The target is a bacteriocin immunity protein from Lacticaseibacillus.

Target sequence: MAVDEKQALIAKMLKLQHLFEPQTDEISQEVVVKIKQVVDRLAKKRIQGANIEPEVHPVSIFIRDRMLDHHYQITAEQRDALFDMEEAAQEIAKKFFISFPGISGPL

Starting nanobody, numbered sequentially along the chain: QVQLVESGGGLVQAGGSLRLSCAASGSVSSINVMGWYRQAPGKERELVAAIILVSGLTYYADSVKGRFTISRDNAKNTVYLQMNSLKPEDTAVYYCAARVRDTDATYWGQGTQVTVSS

All structures and binding outcomes here are computed predictions, with no measurements behind them.

## Variant 1

The changes are tyrosine in place of Ile52 and lysine in place of Ser55, both in the binder's CDR2; predicted classification: affinity-reducing. Neither this variant nor the starting design, which serves as the reference, docks reliably, so no contacts explain the difference.

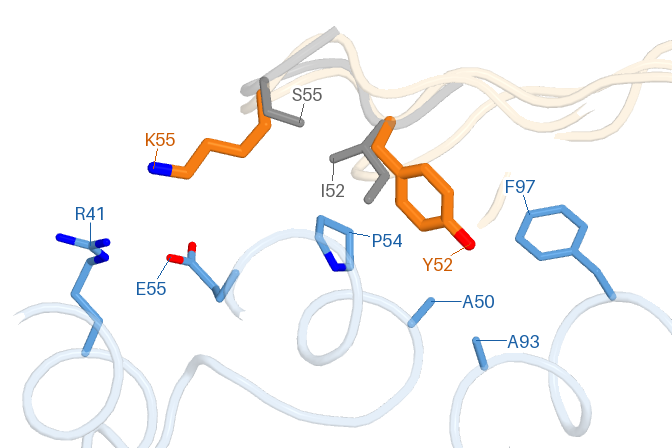
Tyrosine 52 and lysine 55 with target Pro54, Glu55 and Phe97, the old binder overlaid on the new pose (old side chains gray, new orange, target blue). Dashes in these pictures mark polar contacts in a single prediction; the text follows the consensus of the predictions, so the two can differ.

## Variant 2

The variant with tyrosine in place of binder Asn32 (CDR1) and lysine in place of Ser55 is predicted to bind less avidly than the reference. Its placement is uncertain. Lysine 55 has now appeared in two weaker designs, but never alone.

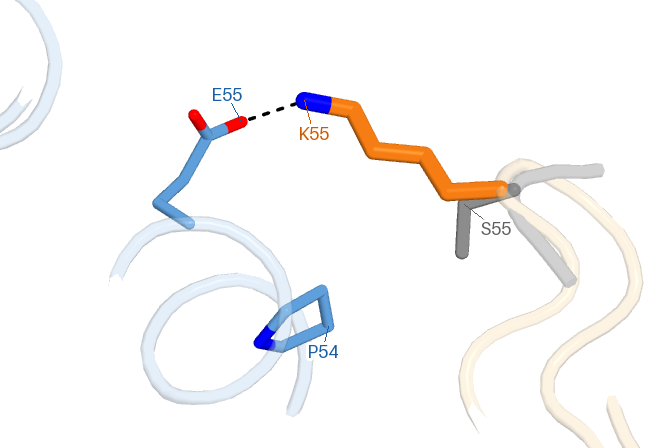
Lysine in place of Ser55 with target Pro54 and Glu55, the old binder overlaid on the new pose.

## Variant 3

With phenylalanine in place of binder Ile52 and tryptophan in place of Thr106 (CDR3), predicted target engagement is reduced. The added aromatic surface yields no dependable binding mode.

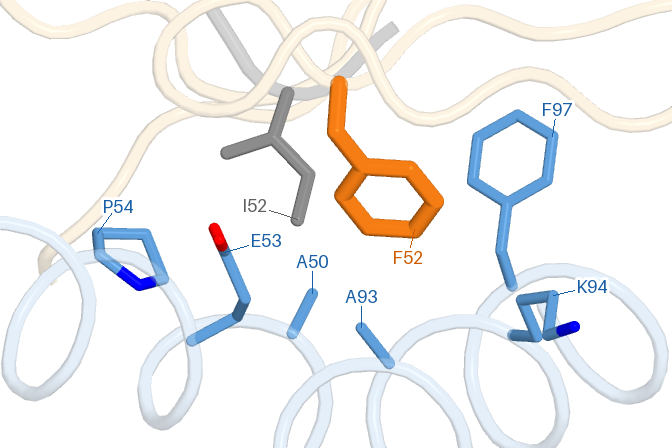
Phenylalanine in place of Ile52, with target Glu53, Pro54 and Phe97.

## Variant 4

If the binder carries arginine in place of Ile52 and valine in place of Ala98 (CDR3), it is expected to bind less strongly. The complex remains ill-defined, and the effect of the new charge cannot be separated from that of the valine.

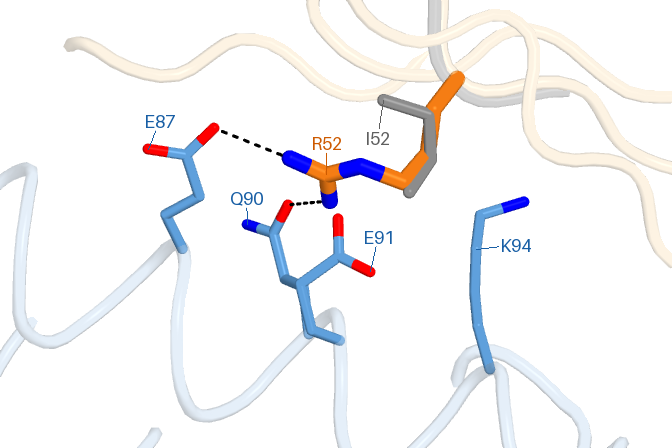
Arginine in place of Ile52 with target Glu87, Gln90 and Glu91, the old binder overlaid on the new pose.

## Variant 5

The binder takes glutamate in place of Leu57 (CDR2) and valine in place of Arg99 (CDR3); predicted classification: affinity-neutral. Both changes make the binder more negative, but neither design has a settled orientation, and the reference stays.

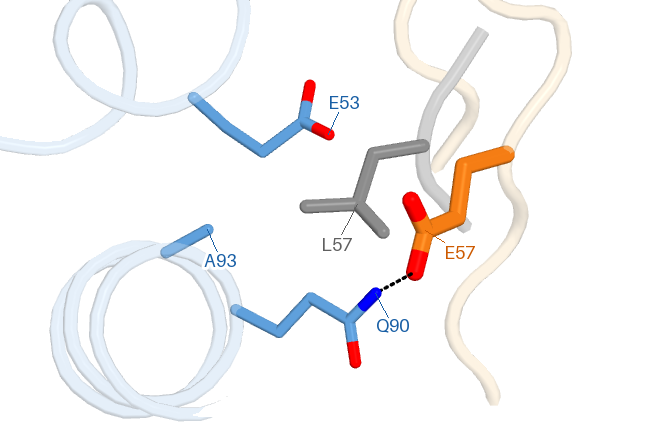
Glutamate in place of Leu57, with target Glu53, Gln90 and Ala93.

## Variant 6

The variant with valine in place of binder Thr106 is predicted to bind less avidly than the reference. Swapping a hydroxyl for a methyl keeps the shape and removes polarity, but no trustworthy contacts account for the decline.

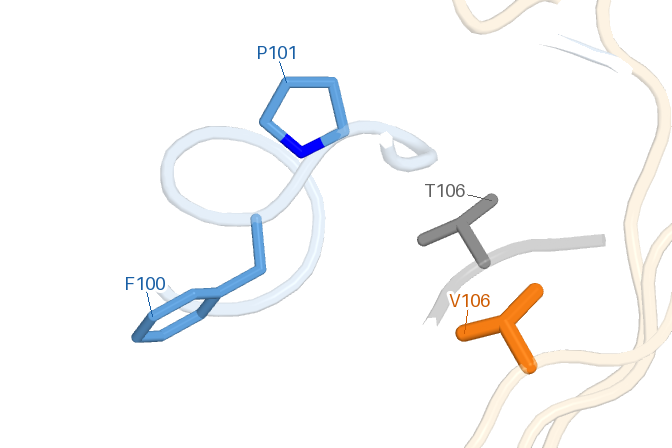
Valine in place of Thr106, with target Phe100 and Pro101.

## Variant 7

Tyrosine in place of Leu57 and leucine in place of Tyr59, both in the binder's CDR2, reduce predicted engagement. Moving the aromatic ring along the loop leaves the docking unresolved.

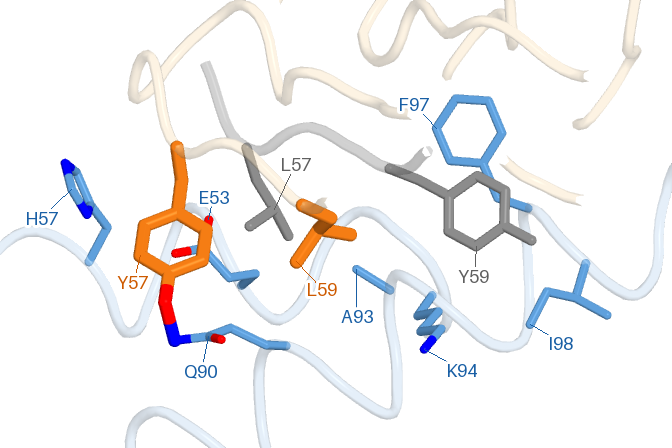
Tyrosine 57 and leucine 59, with target Gln90, Lys94, Phe97 and Ile98.

## Variant 8

Given alanine in place of Val33 (CDR1) and glutamate in place of Ile51 (CDR2), the binder is expected to bind less strongly. Position 51 usually faces a nanobody's core, where a charge would be costly, although no reliable complex supports this inference.

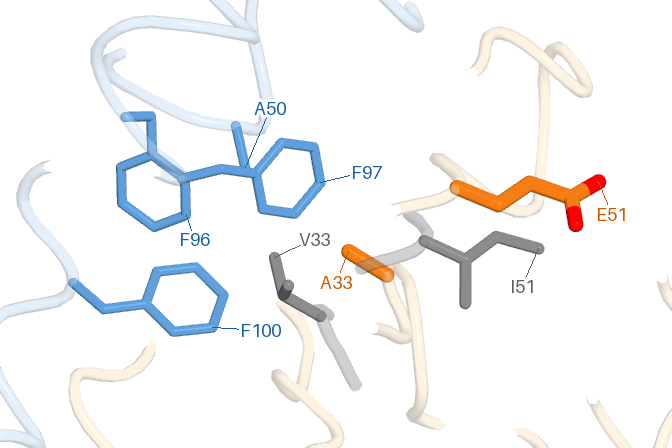
Alanine 33 and glutamate 51, with target Ala50, Phe96, Phe97 and Phe100.

## Variant 9

The binder receives aspartate in place of Ser55 and glutamate in place of Tyr59; predicted classification: affinity-reducing. With a more acidic CDR2 it still finds no definite site, and the starting design remains the reference.

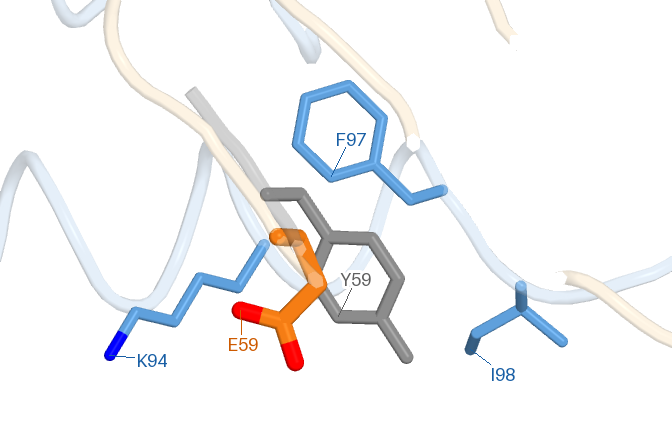
Glutamate in place of Tyr59, with target Lys94, Phe97 and Ile98.

## Variant 10

The variant with phenylalanine in place of binder Leu57 and asparagine in place of Arg99 is predicted to bind more avidly than the reference. A credible pose now emerges. Binder Phe57 lies against Gln90, Lys94 and Phe97 of a target helix, and binder Asn99 meets target Phe96.

A phenyl ring suits both the neighboring aromatic and the aliphatic stem of a lysine, while the shorter, neutral asparagine may fit beside Phe96 more easily than arginine. This comparison cannot divide the credit. Both changes enter the reference.

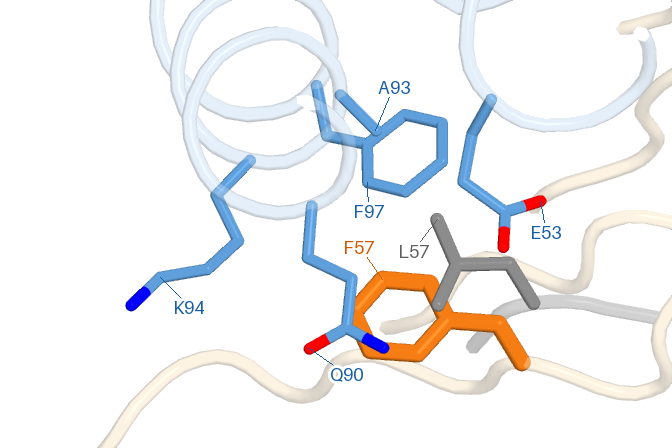
Phenylalanine in place of Leu57, with target Gln90, Lys94 and Phe97.

## Variant 11

With leucine in place of binder Phe57 and valine in place of Thr106, predicted engagement falls below the reference. Phe57 had rested on target Gln90, Lys94 and Phe97, whereas Thr106 had no persistent partner. The defined pose disappears, plausibly because leucine cannot substitute for the broad, flat ring.

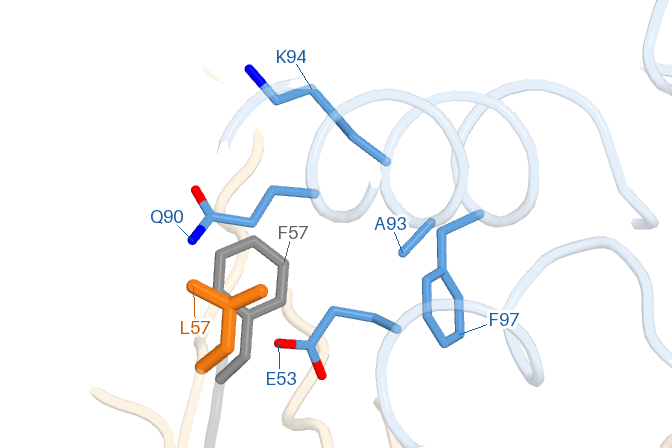
Leucine in place of Phe57, with target Gln90, Lys94 and Phe97.

## Variant 12

If the binder has tryptophan in place of Ala50 (CDR2), it is expected to bind less strongly. The alanine sits against target Phe97, and with tryptophan the model no longer places the binder with confidence. The indole probably needs more room than this spot offers.

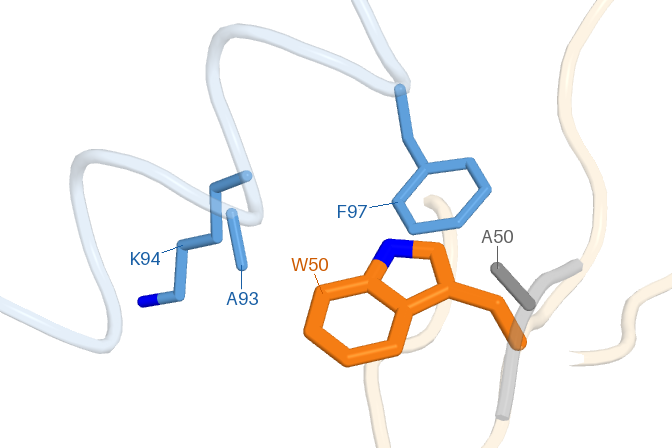
Tryptophan in place of binder Ala50, with target Ala93, Lys94 and Phe97.

## Variant 13

The change is glutamate in place of binder Tyr59; predicted classification: affinity-neutral. Tyrosine touches target Lys94, Phe97 and Ile98, and glutamate keeps Lys94 and Phe97. A negative charge near the lysine might offset the lost packing, though no salt bridge is seen. The reference retains tyrosine.

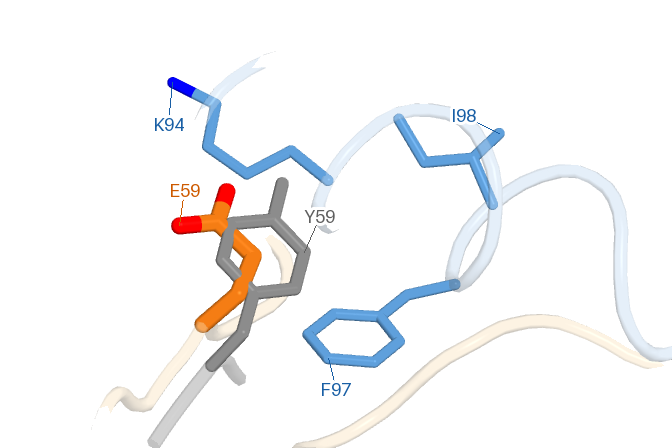
Glutamate in place of Tyr59, with target Lys94, Phe97 and Ile98.

## Variant 14

The variant with valine in place of binder Thr106 is predicted to bind far more avidly than the reference. Threonine made no lasting contact, but valine settles against target Phe100 and Ile103, hydrophobic partners that should favor a methyl over a hydroxyl. Binder Val33 also reaches target Phe100, Ile52 reaches target Ala50, and Phe57 reaches target Glu53, while binder Tyr59 leaves target Ile98.

The same change was unfavorable in variant 6, so its benefit seems to need an established binding mode. Variant 11 differs from this design only in having leucine at 57, which isolates the importance of Phe57. Val106 is carried forward.

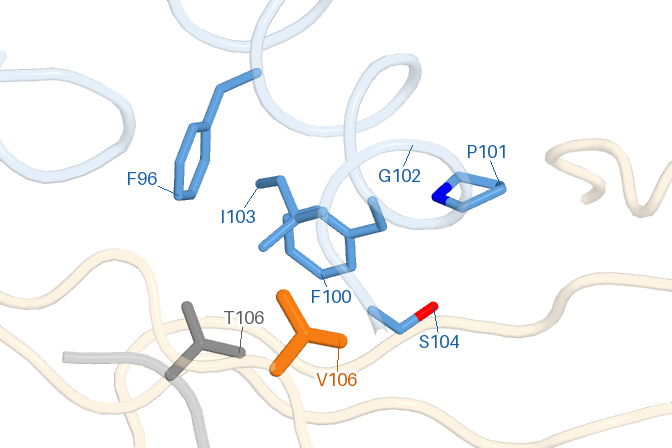
Valine in place of Thr106, with target Phe96, Phe100, Pro101 and Ile103.

## Variant 15

Valine in place of binder Ile51 and leucine in place of Asn99 improve predicted engagement. Position 51 has no consistent target contact before or after. Asn99 had been touching target Phe96 and Phe100; Leu99 keeps Phe96 and extends to target Ala50 and Asn51, a largely nonpolar setting that should suit leucine.

The pose shifts. The backbones of binder Val100 and Thr103 now hydrogen-bond to target Asn51, and binder Tyr59 regains target Ile98. In exchange, binder Asn32 loses its hydrogen bond to the backbone of target Ala50, and binder Val33 and Tyr37 leave target Phe100. Leucine is the more obvious contributor, but an indirect effect of Val51 cannot be excluded. The pair joins the reference.

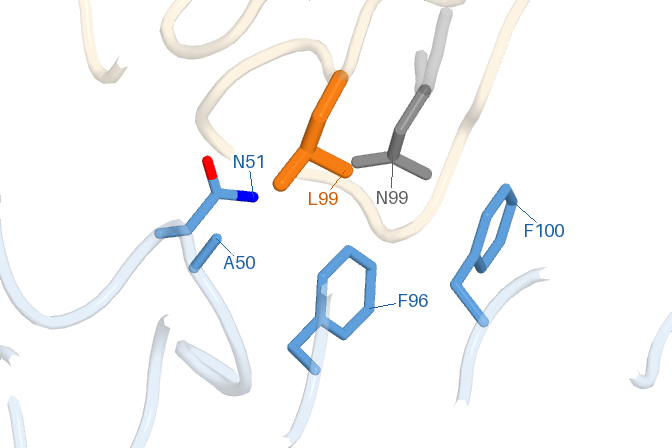
Leucine in place of Asn99, with target Ala50, Asn51, Phe96 and Phe100.

## Variant 16

With arginine in place of Ser55 and leucine in place of Tyr59, the binder is expected to bind much less strongly. Ser55 had hydrogen-bonded to target Glu53 and touched His57, while Tyr59 covered target Lys94, Phe97 and Ile98. No reliable pose survives. Arginine may be too long for the serine's site despite the nearby acid, but either change could be responsible.

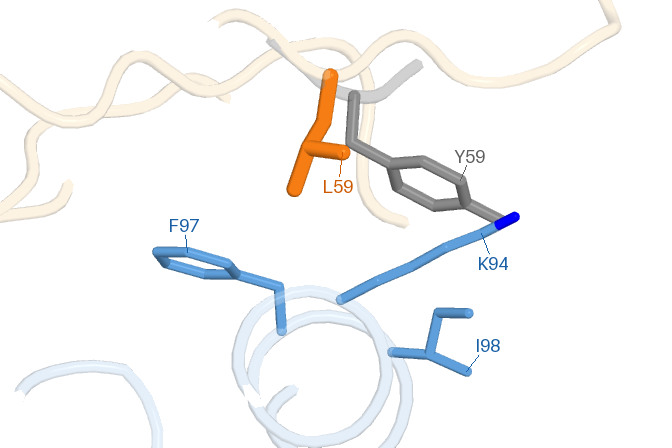
Leucine in place of Tyr59, with target Lys94, Phe97 and Ile98.

## Variant 17

The change is isoleucine in place of binder Tyr59; predicted classification: strongly affinity-reducing. Isoleucine keeps target Lys94 and Phe97 but misses Ile98. In the binder's framework, Tyr37 and Arg45 both lose target Pro101, and Tyr37 picks up Phe100.

The Ile98 contact alone is an unlikely explanation, since glutamate gave it up without penalty in an earlier reference. The β-branched side chain may instead alter how the binder sits.

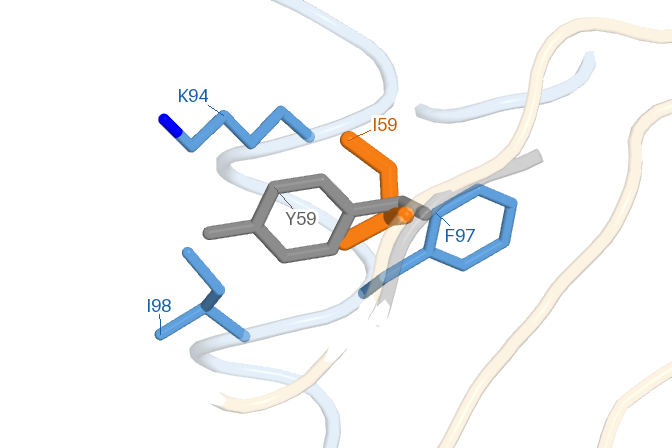
Isoleucine in place of Tyr59, with target Lys94, Phe97 and Ile98.

## Variant 18

The variant with arginine in place of binder Leu99 is predicted to bind far less avidly than the reference. Restoring the starting residue replaces leucine's packing against target Ala50, Asn51 and Phe96 with an indeterminate pose. A long, charged side chain appears ill-suited to this site, where neutral asparagine and leucine both fit.

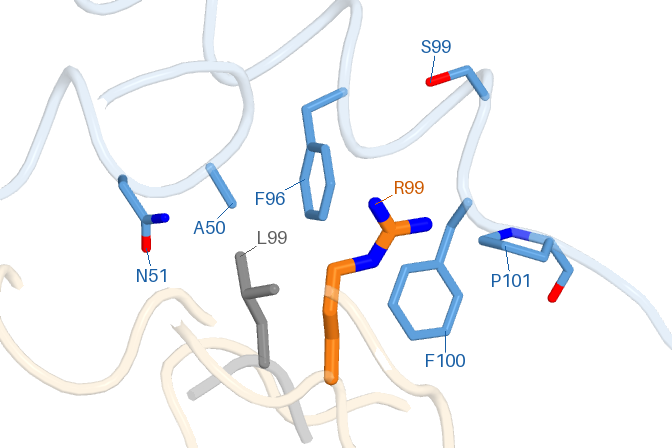
Arginine in place of Leu99, with target Ala50, Asn51, Phe96 and Phe100.

## Variant 19

Valine in place of binder Ala50 and methionine in place of Tyr59 reduce predicted engagement. Valine still touches target Phe97, and methionine keeps target Lys94, Phe97 and Ile98, but binder Arg45 loses target Pro101. The nearly unchanged contacts explain little; crowding by valine and methionine's flexibility are both possible causes.

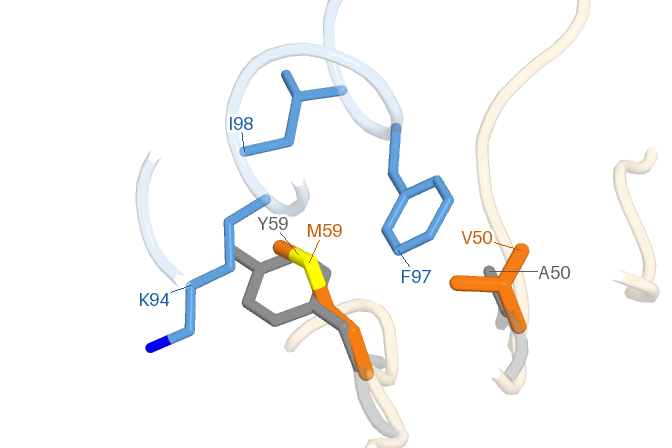
Valine 50 and methionine 59, with target Lys94, Phe97 and Ile98.

## Best design and interface preferences

Variant 15 is the best design overall, carrying Val51, Phe57, Leu99 and Val106. It is predicted to bind far better than the starting nanobody, with moderate confidence in the interface.

Final sequence: QVQLVESGGGLVQAGGSLRLSCAASGSVSSINVMGWYRQAPGKERELVAAVILVSGFTYYADSVKGRFTISRDNAKNTVYLQMNSLKPEDTAVYYCAALVRDTDAVYWGQGTQVTVSS

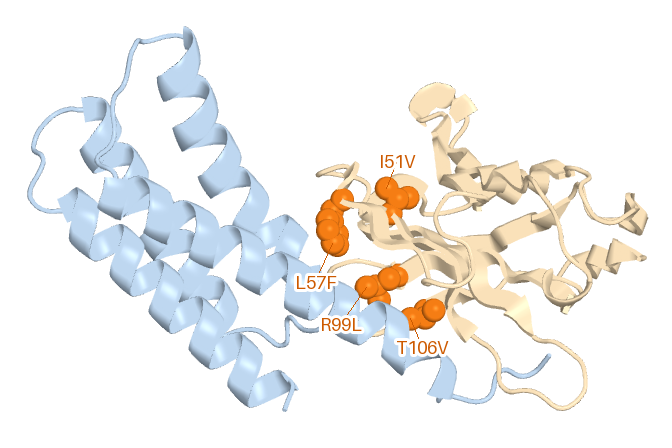
The final complex, with the target pale blue, the binder pale orange and side chains that differ from the start as orange spheres.

The predictions favor hydrophobic coverage of the target's phenylalanines. Target Phe97 is central, surrounded by binder Val33, Leu47, Ala50, Ile52, Phe57 and Tyr59. The binder does best with phenylalanine at 57, a small residue at 50 and tyrosine at 59, where glutamate was also tolerated in an earlier reference. Target Phe96 is best met by a neutral residue such as leucine at binder 99, and target Phe100 by valine at 106, beside framework Trp108.

Polar contacts border this core in the model. Binder Ser55 hydrogen-bonds to target Glu53, binder Asn32 and the CDR3 backbone to target Asn51, and binder Tyr37 to the backbone of target Phe97. Binder Asp104 forms a salt bridge with target Arg46. Their individual contributions are untested.

The predictions disfavor arginine at binder 99, tryptophan at 50, leucine at 57 and isoleucine at 59. Charged residues at 55 and replacements of Ile52 also fare poorly, though only in combination with other changes.